Let's begin with an isoleucine. It sits on a surface helix of our target, ribosomal RNA small subunit methyltransferase E from Acholeplasmataceae, forming a greasy patch with a nearby methionine, bordered by a histidine and several charged side chains. Facing it is a minibinder of 85 residues. Nothing here is measured in a laboratory: both the structures and the effects on binding are computed.

Here is the target: MQRYFLDDNNQIQQEDAHHILNVMRFKSSTEVELCGKEGCFLASLEIQGKHVSYVKISPLKSNLPLNITIIQGLPKGDKVDMVTRYATLFQAKGIIFVPMKRSIAKLSNVEHKLKRLNKIAKEASELSKRSQLPVIDFKDHLDRINFENKYVILLDELETKRTIKDSLNHANEQEIYVIIGPEGGIDATERIDLMHKGATPMSLGPTILPTELAHIPILNAFLLKKL

And here is the starting binder: DPDFEAYLQQLLRELDELARKYGNMSFNVTVTDAQGNKRYFKIAEITGPYNEYEVEIPYKLKDGTITTITLRFKKPTKEARAAAQ

A model of the two together, with the target as the first chain:
């Protein structure tokens, strides 16, 4: 059964109407899942020419994301697309991309990138049956991110005492921020600055992952804990 | 090694900038060469209760040997920070 996210006016988005009519070729009375600001519900489509509306049938059980935001050191190229897709599938609440000292990529065309990334996240949210879209943002520096009242994890390959396993007991206590460096890793002074702001360095053990994949085992560990 | 000395001097300047930025951090830097010889640097001083943290940075010199920079830094405990606010 297809899932769609309604716009701010609780209407079926134009791109979804196109998908309904021309790709899926659904007819009136076809049942779909719709998610709005107040939750998700089963709905019956009403199709009149190119106009697609709906009638609510019944509420659906919520599938809320983890209270975890990924703070991703801005990576090269289209790796932002991969991070967005998989962090959404693995139920991150949000993703913040931020250039760090060792980022090669620089912020450019943020508004157009956000439109693309939000479309990727919407498709991933529909596929994974999320009840809420992730919040995707760009910040121009780590100092623009507020760490107050968050449990802040810094993924750090050089950490020898703590692993992500040690963070699992914090799953329901407060919002979690997970900071992941870019391809070049986190600079030593960035590590110190983040630790001063309350970040706790942790590792994934001996395994080294590309930056665009590192969020996956972290998010999955919290998903399994939630079960 | 002139490349290492340039790196070290830049690192010390950046630590001084962090100490000035926050006003409540201090750093003890130990540089240990492959023979165990040590150099020490101190940046700022704080008073009152603090937690101490350690970071190690290995650096490979041109001759292939490893020189290790050990950064020990202090920041106030939660209680000391709350009292200052």
């Amino acid at each position: 059964m297809q899932r769609y996210f309604l716009d701010d006016n609780n209407q079926i988005q134009q791109e979804d109407a196109h998908h309904i009519l021309n790709v899926m070729r659904f007819k009136s009375s076809t049942e779909v899942e719709l998610c709005g600001k107040e939750g998700c519900f089963l709905a019956s489509l009403e199709i009149q020419g190119k106009h697609v509306s709906y009638v609510k049938i019944s509420p659906l059980k919520s599938n809320l994301p983890l209270n975890i935001t990924i703070i991703q050191g801005l990576p090269k190229g289209d790796k932002v697309d991969m991070v967005t897709r998989y962090a959404t599938l693995f139920q991150a609440k949000g993703i913040i991309f931020v250039p760090m000292k060792r980022s090669i990529a620089k912020l450019s065309n943020v508004e157009h990138k956000l439109k693309r990334l939000n479309k990727i996240a919407k498709e991933a949210s529909e596929l994974s049956k999320r009840s809420q879209l992730p919040v995707i943002d760009f910040k121009d520096h780590l100092d623009r991110i507020n760490f107050e009242n968050k449990y802040v994890i810094l993924l750090d390959e050089l950490e020898t005492k703590r692993t992500i396993k040690d963070s699992l007991n914090h799953a329901n206590e407060q919002e979690i921020y997970v900071i992941i460096g870019p391809e070049g890793g986190i600079d030593a002074t960035e590590r110190i600055d983040l630790m001063h702001k309350g970040a706790t360095p942790m590792s994934l053990g001996p395994t080294i992952l590309p930056t665009e994949l590192a969020h996956i085992p972290i998010l999955n560990a919290f998903l399994l804990k939630k079960l | 090694d002139p490349d290492f000395e340039a790196y070290l001097q830049q690192l010390l300047r950046e630590l001084d900038e962090l100490a000035r930025k926050y006003g409540n951090m201090s750093f003890n830097v130990t540089v240990t060469d492959a023979q165990g010889n040590k150099r020490y640097f101190k940046i700022a001083e704080i008073t009152g209760p603090y937690n101490e943290y350690e970071v190690e940075i290995p650096y490979k010199l041109k001759d292939g040997t490893i020189t290790t920079i050990t950064l020990r830094f202090k920041k106030p405990t939660k209680e000391a920070r709350a009292a200052a606010q």

That isoleucine is the target's I192, and its neighbours include D193, M195 and H196. The binder meets them with its first helix, carrying E14, L18, K21 and Y22, and with a sheet, carrying F27, Y53, V55, L71, F73 and K75. Each round edits the best binder so far, which we'll call the parent sequence.

## Round 1: K75M

K75M in the binder strengthens predicted binding to the target. The lysine, on the fourth strand, lies against the target's H196 and hydrogen bonds to its backbone. Methionine gives up that bond but touches both M195 and H196, while the binder's N24 and R81 pick up hydrogen bonds to H196. An uncharged, flexible side chain plausibly suits this edge of the greasy patch, though the new bonds may contribute too. We carry M75 forward.

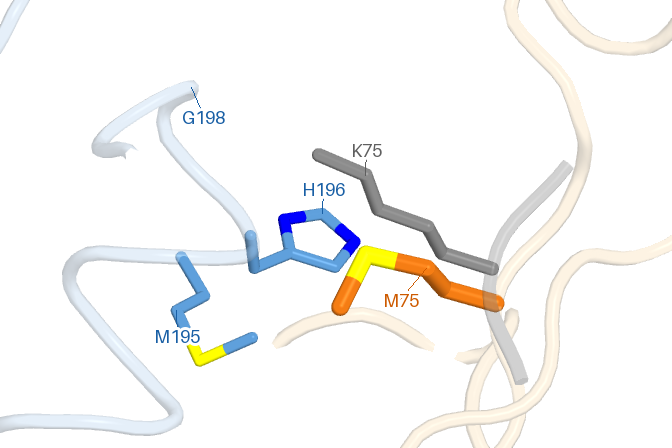
K75M beside the target's M195, H196 and G198, with the old side chain in gray, the new one in orange and target residues in blue. Throughout, dashed lines are the polar contacts of just the one model drawn; the text goes by what most predictions agree on, which may be fewer bonds.

## Round 2: Y22F

Of the parent sequence and the Y22F variant, the better predicted binder is the parent, by a wide margin. Phenylalanine still rests against the target's D193 and H196, but has no hydroxyl to hydrogen bond with D193. The binder's K21 also loses its salt bridge to D143, and V55 its contact with R191. The hydroxyl may therefore help seat the whole helix. We keep Y22.

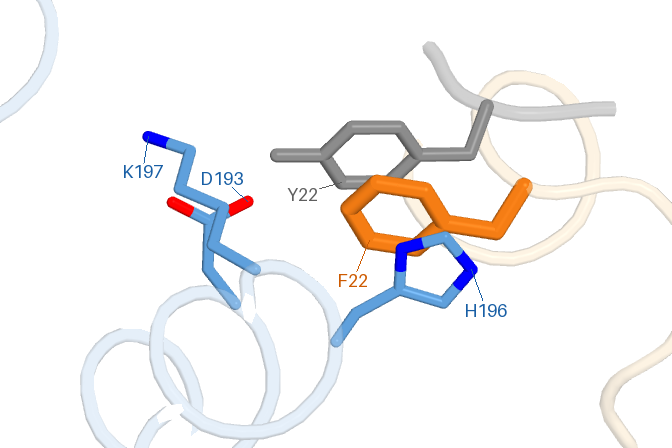
Y22F with the target's D193, H196 and K197.

## Round 3: K21Q and F73Y

The computed effect of K21Q with F73Y is strongly unfavorable. The binder's K21 forms salt bridges with the target's D143 and D193, whereas glutamine only grazes D193. On the fourth strand, tyrosine keeps phenylalanine's contacts with I192 and M195 and adds a hydrogen bond to R191. The lost charge is the natural suspect, but this pair alone cannot prove it. Neither edit is kept.

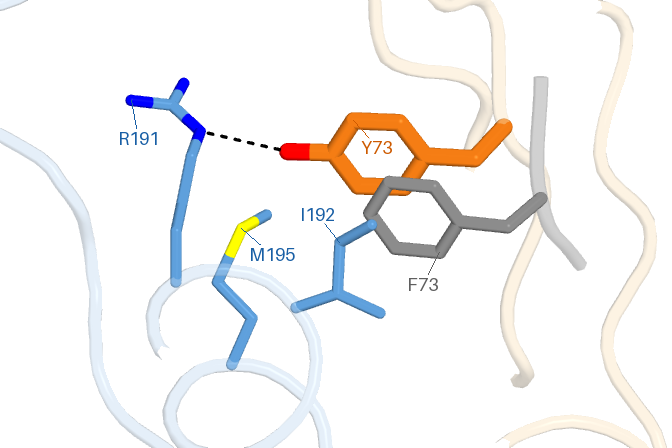
F73Y with the target's R191, I192 and M195.

## Round 4: Y22I

Now the edit is Y22I, and the predicted outcome is a decline. Isoleucine touches the target's H196 but no longer reaches D193. Elsewhere, the binder's E14 lets go of T189, and N24 loses its hydrogen bond to H196. This again suggests that the bond to D193 matters, although the contacts don't explain why isoleucine costs less than phenylalanine. The parent sequence stands.

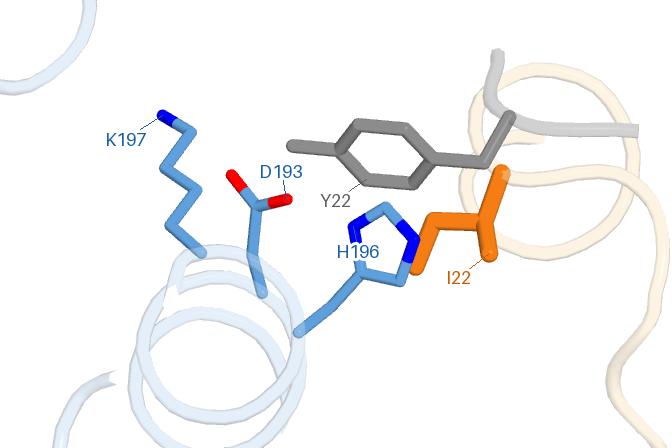
Y22I with the target's D193, H196 and K197.

## Round 5: M25R and M75V

For M25R with M75V, the prediction is: far worse. In the parent sequence, M25 reaches from a loop to the target's H196, and M75 lies against M195 and H196. The variant has no reliably modelled position on the target, so we have no new contacts to read. Adding a charge and shortening a side chain may strip the nonpolar cover from that histidine. Both methionines stay.

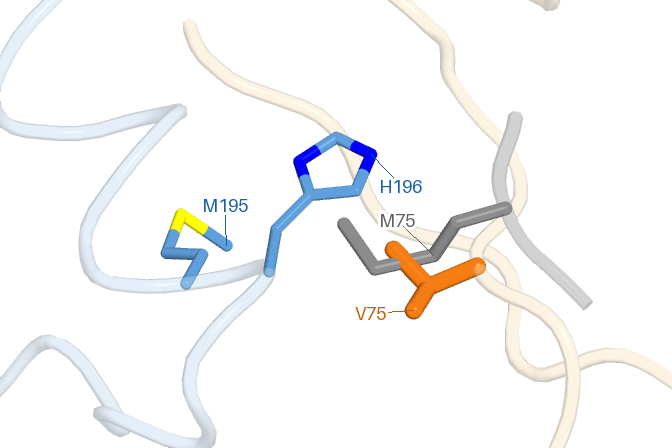
M75V with the target's M195 and H196.

## Round 6: F73Y

Introducing F73Y alone keeps predicted affinity about where it is. Either ring sits against the target's I192 and M195, and the binder's V55 gains a contact with L158. This time no hydrogen bond to R191 appears. Think back to round 3: since tyrosine is tolerated by itself, K21Q probably accounts for that large loss. With no clear gain, we keep F73.

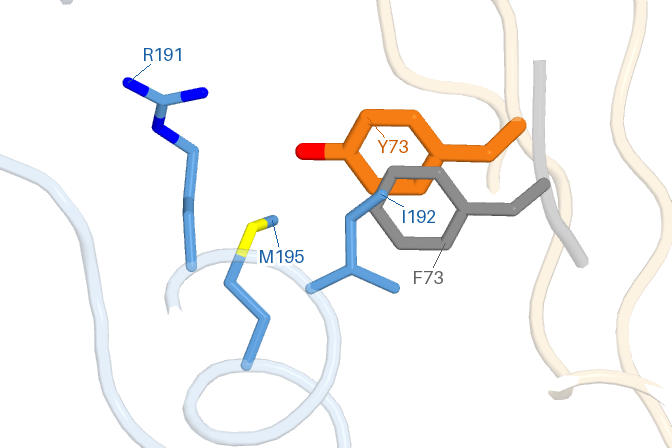
F73Y beside the target's R191, I192 and M195.

## Round 7: L71K and M75V

L71K and M75V together greatly weaken predicted binding. Both sit on the binder's fourth strand, where L71 touches the target's I192 and M75 meets M195 and H196. The variant cannot be placed with confidence. Burying a lysine against isoleucine should be costly, but M75V also features in round 5, so we cannot divide the blame. We take neither edit.

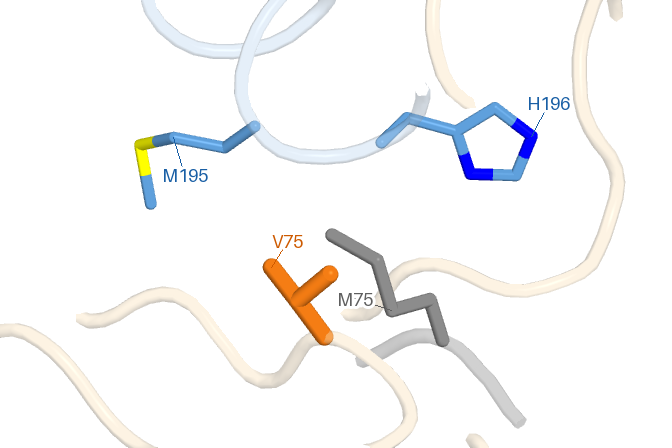
M75V beside the target's M195 and H196.

## Round 8: Y53F

Between the parent sequence and the Y53F variant, neither is clearly the better predicted binder. On the third strand, both rings lean on the target's M195. The binder's N24 and R81 lose their hydrogen bonds to H196, at little apparent cost. Compare this with Y22F: the same chemical change seems harmless where the hydroxyl has no partner on the target. Y53 remains.

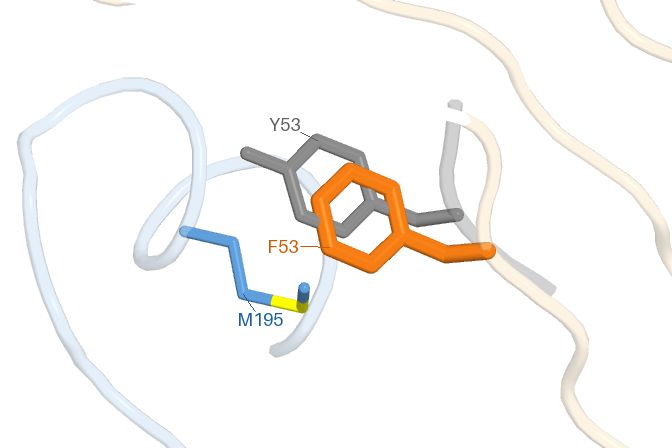
Y53F with the target's M195.

## Round 9: E14D

The modelled effect of E14D on binding is sharply unfavorable. On the first helix, glutamate forms a salt bridge with the target's K101 and a hydrogen bond with T189. Aspartate, one carbon shorter, keeps the bridge and still touches T189, but the hydrogen bond goes and the binder shifts on the target. Reach apparently matters here, even with the charge preserved. We keep E14.

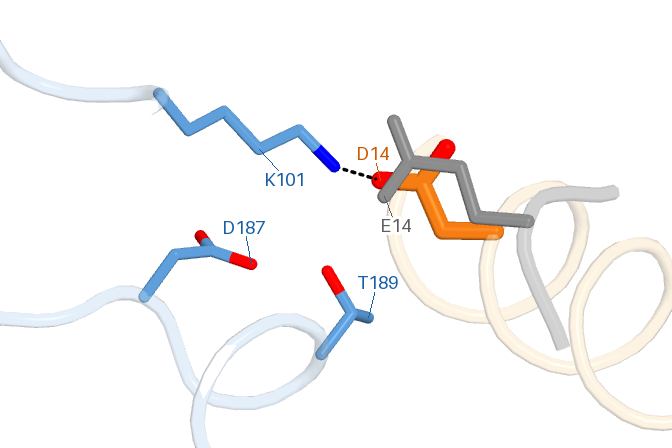
E14D with the target's K101, D187 and T189.

## Round 10: F73W

Now the edit is F73W, and the predicted outcome is an improvement. Tryptophan meets the same target residues as phenylalanine, I192 and M195, while the binder's V55 loses touch with R191. So the partners alone don't explain the gain. A reasonable inference is that the broader ring covers the greasy patch more fully. W73 joins the parent sequence.

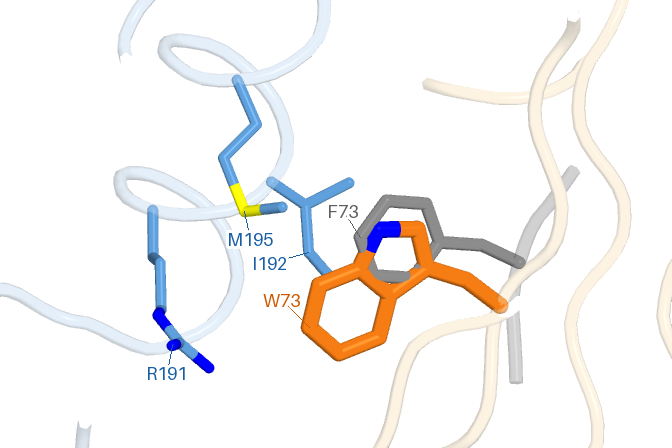
F73W with the target's R191, I192 and M195.

## Round 11: V55W and M75R

For V55W with M75R, the prediction is: no real difference. The third strand's V55 now touches the target's L158, and tryptophan instead spreads across R191, I192 and M195. Arginine trades methionine's nonpolar contacts for a hydrogen bond to the backbone of M195. The binder's L15 comes up against T189, but K21 loses its bridge to D193 and N24 its bond to H196. Gains and losses may cancel, and neither edit is carried forward.

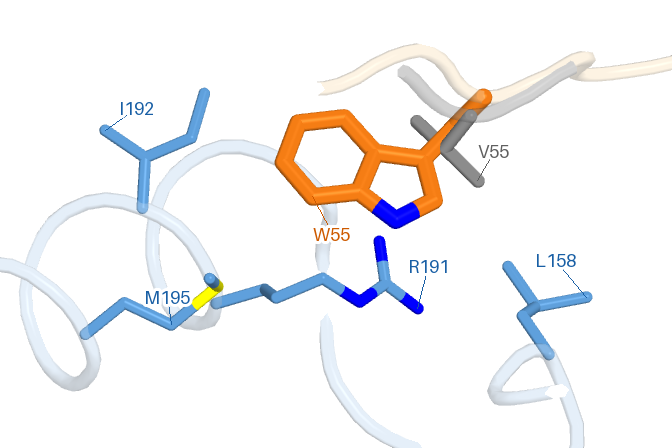
V55W with the target's L158, R191, I192 and M195.

## Round 12: N24D and V55Q

Introducing N24D and V55Q raises the binder's predicted affinity. In the loop, aspartate touches and hydrogen bonds to the target's H196, just as asparagine does. Glutamine, like valine, touches L158. These contacts leave the gain unexplained. Perhaps a carboxylate is a better partner for histidine, or glutamine suits the rim of the interface, but we cannot credit either separately. Both enter the parent sequence.

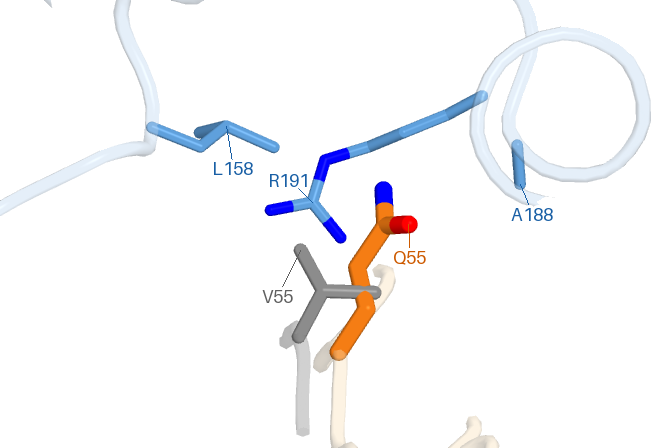
V55Q with the target's L158, A188 and R191.

## Round 13: W73M

W73M in the binder severely weakens modelled binding. Methionine still reaches the target's I192 and M195, although the binder's Q55 loses contact with L158. Being nonpolar is evidently not enough. With phenylalanine and tyrosine about level and tryptophan ahead, this position seems to favor a broad, rigid ring. We keep W73.

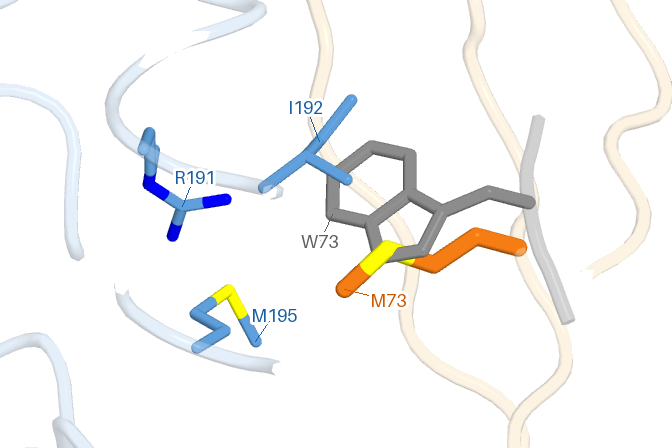
W73M with the target's R191, I192 and M195.

## Round 14: L18I and Y22T

Of the parent sequence and the variant with L18I and Y22T, the parent is expected to bind better. The binder's L18 nestles against the target's T189, I192 and D193, while isoleucine only brushes T189. Threonine at position 22 retains H196 but loses D193. Both replacements branch close to the backbone, which tends to suit helices poorly, and either could contribute. Neither is kept.

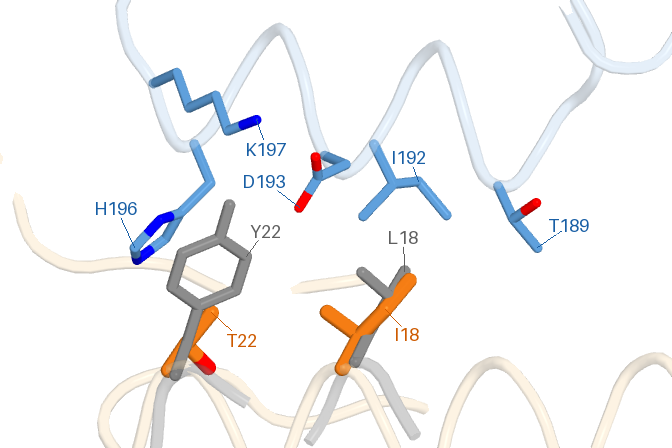
L18I and Y22T with the target's T189, I192, D193, H196 and K197.

## Round 15: E14Q and Y22S

The computed effect of E14Q with Y22S is unfavorable. Glutamine avoids the like charge of the target's D187 and still touches T189, but forfeits the salt bridge to K101 and the hydrogen bond to T189. Serine touches H196 without reaching D193. Losing polar anchors along the helix probably explains the decline, though we cannot separate the edits. The parent sequence stands.

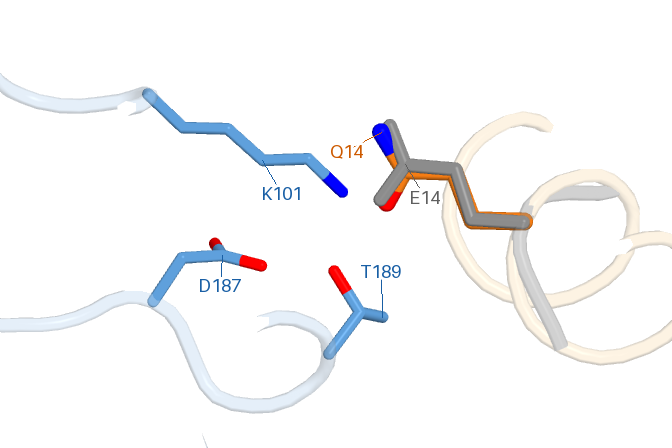
E14Q with the target's K101, D187 and T189.

## What this target wants

The best design in this series comes from round 12. It carries N24D, V55Q, F73W and K75M, has a confidently modelled interface, and is predicted to bind far better than the start.

Here is its sequence: DPDFEAYLQQLLRELDELARKYGDMSFNVTVTDAQGNKRYFKIAEITGPYNEYEQEIPYKLKDGTITTITLRWKMPTKEARAAAQ

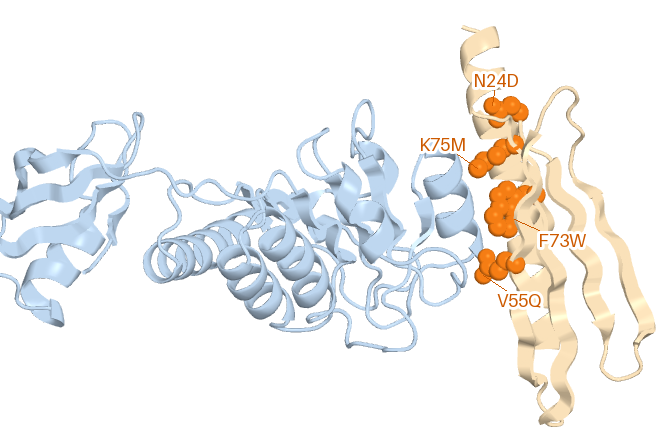
The whole final complex, with the target in pale blue, the binder in pale orange and side chains that differ from the start as orange spheres.

So what should you take away? The predictions favor a nonpolar cover over the target's I192 and M195. The binder supplies it with L18, M25, F27 and L71, an aromatic ring at 53, a large ring at 73, preferably tryptophan, and methionine rather than lysine at 75.

Around that cover, they favor polar side chains with enough reach: glutamate at 14 for the target's K101 and T189, lysine at 21 for D143 and D193, and tyrosine at 22 for D193 and H196. Aspartate at 24 and glutamine at 55 are favored as a pair.

They argue against shortening the binder's E14, replacing Y22, giving up the ring at 73 and, probably, removing the charge at 21. They also argue against a positive charge at 25 or 71, at least alongside valine at 75.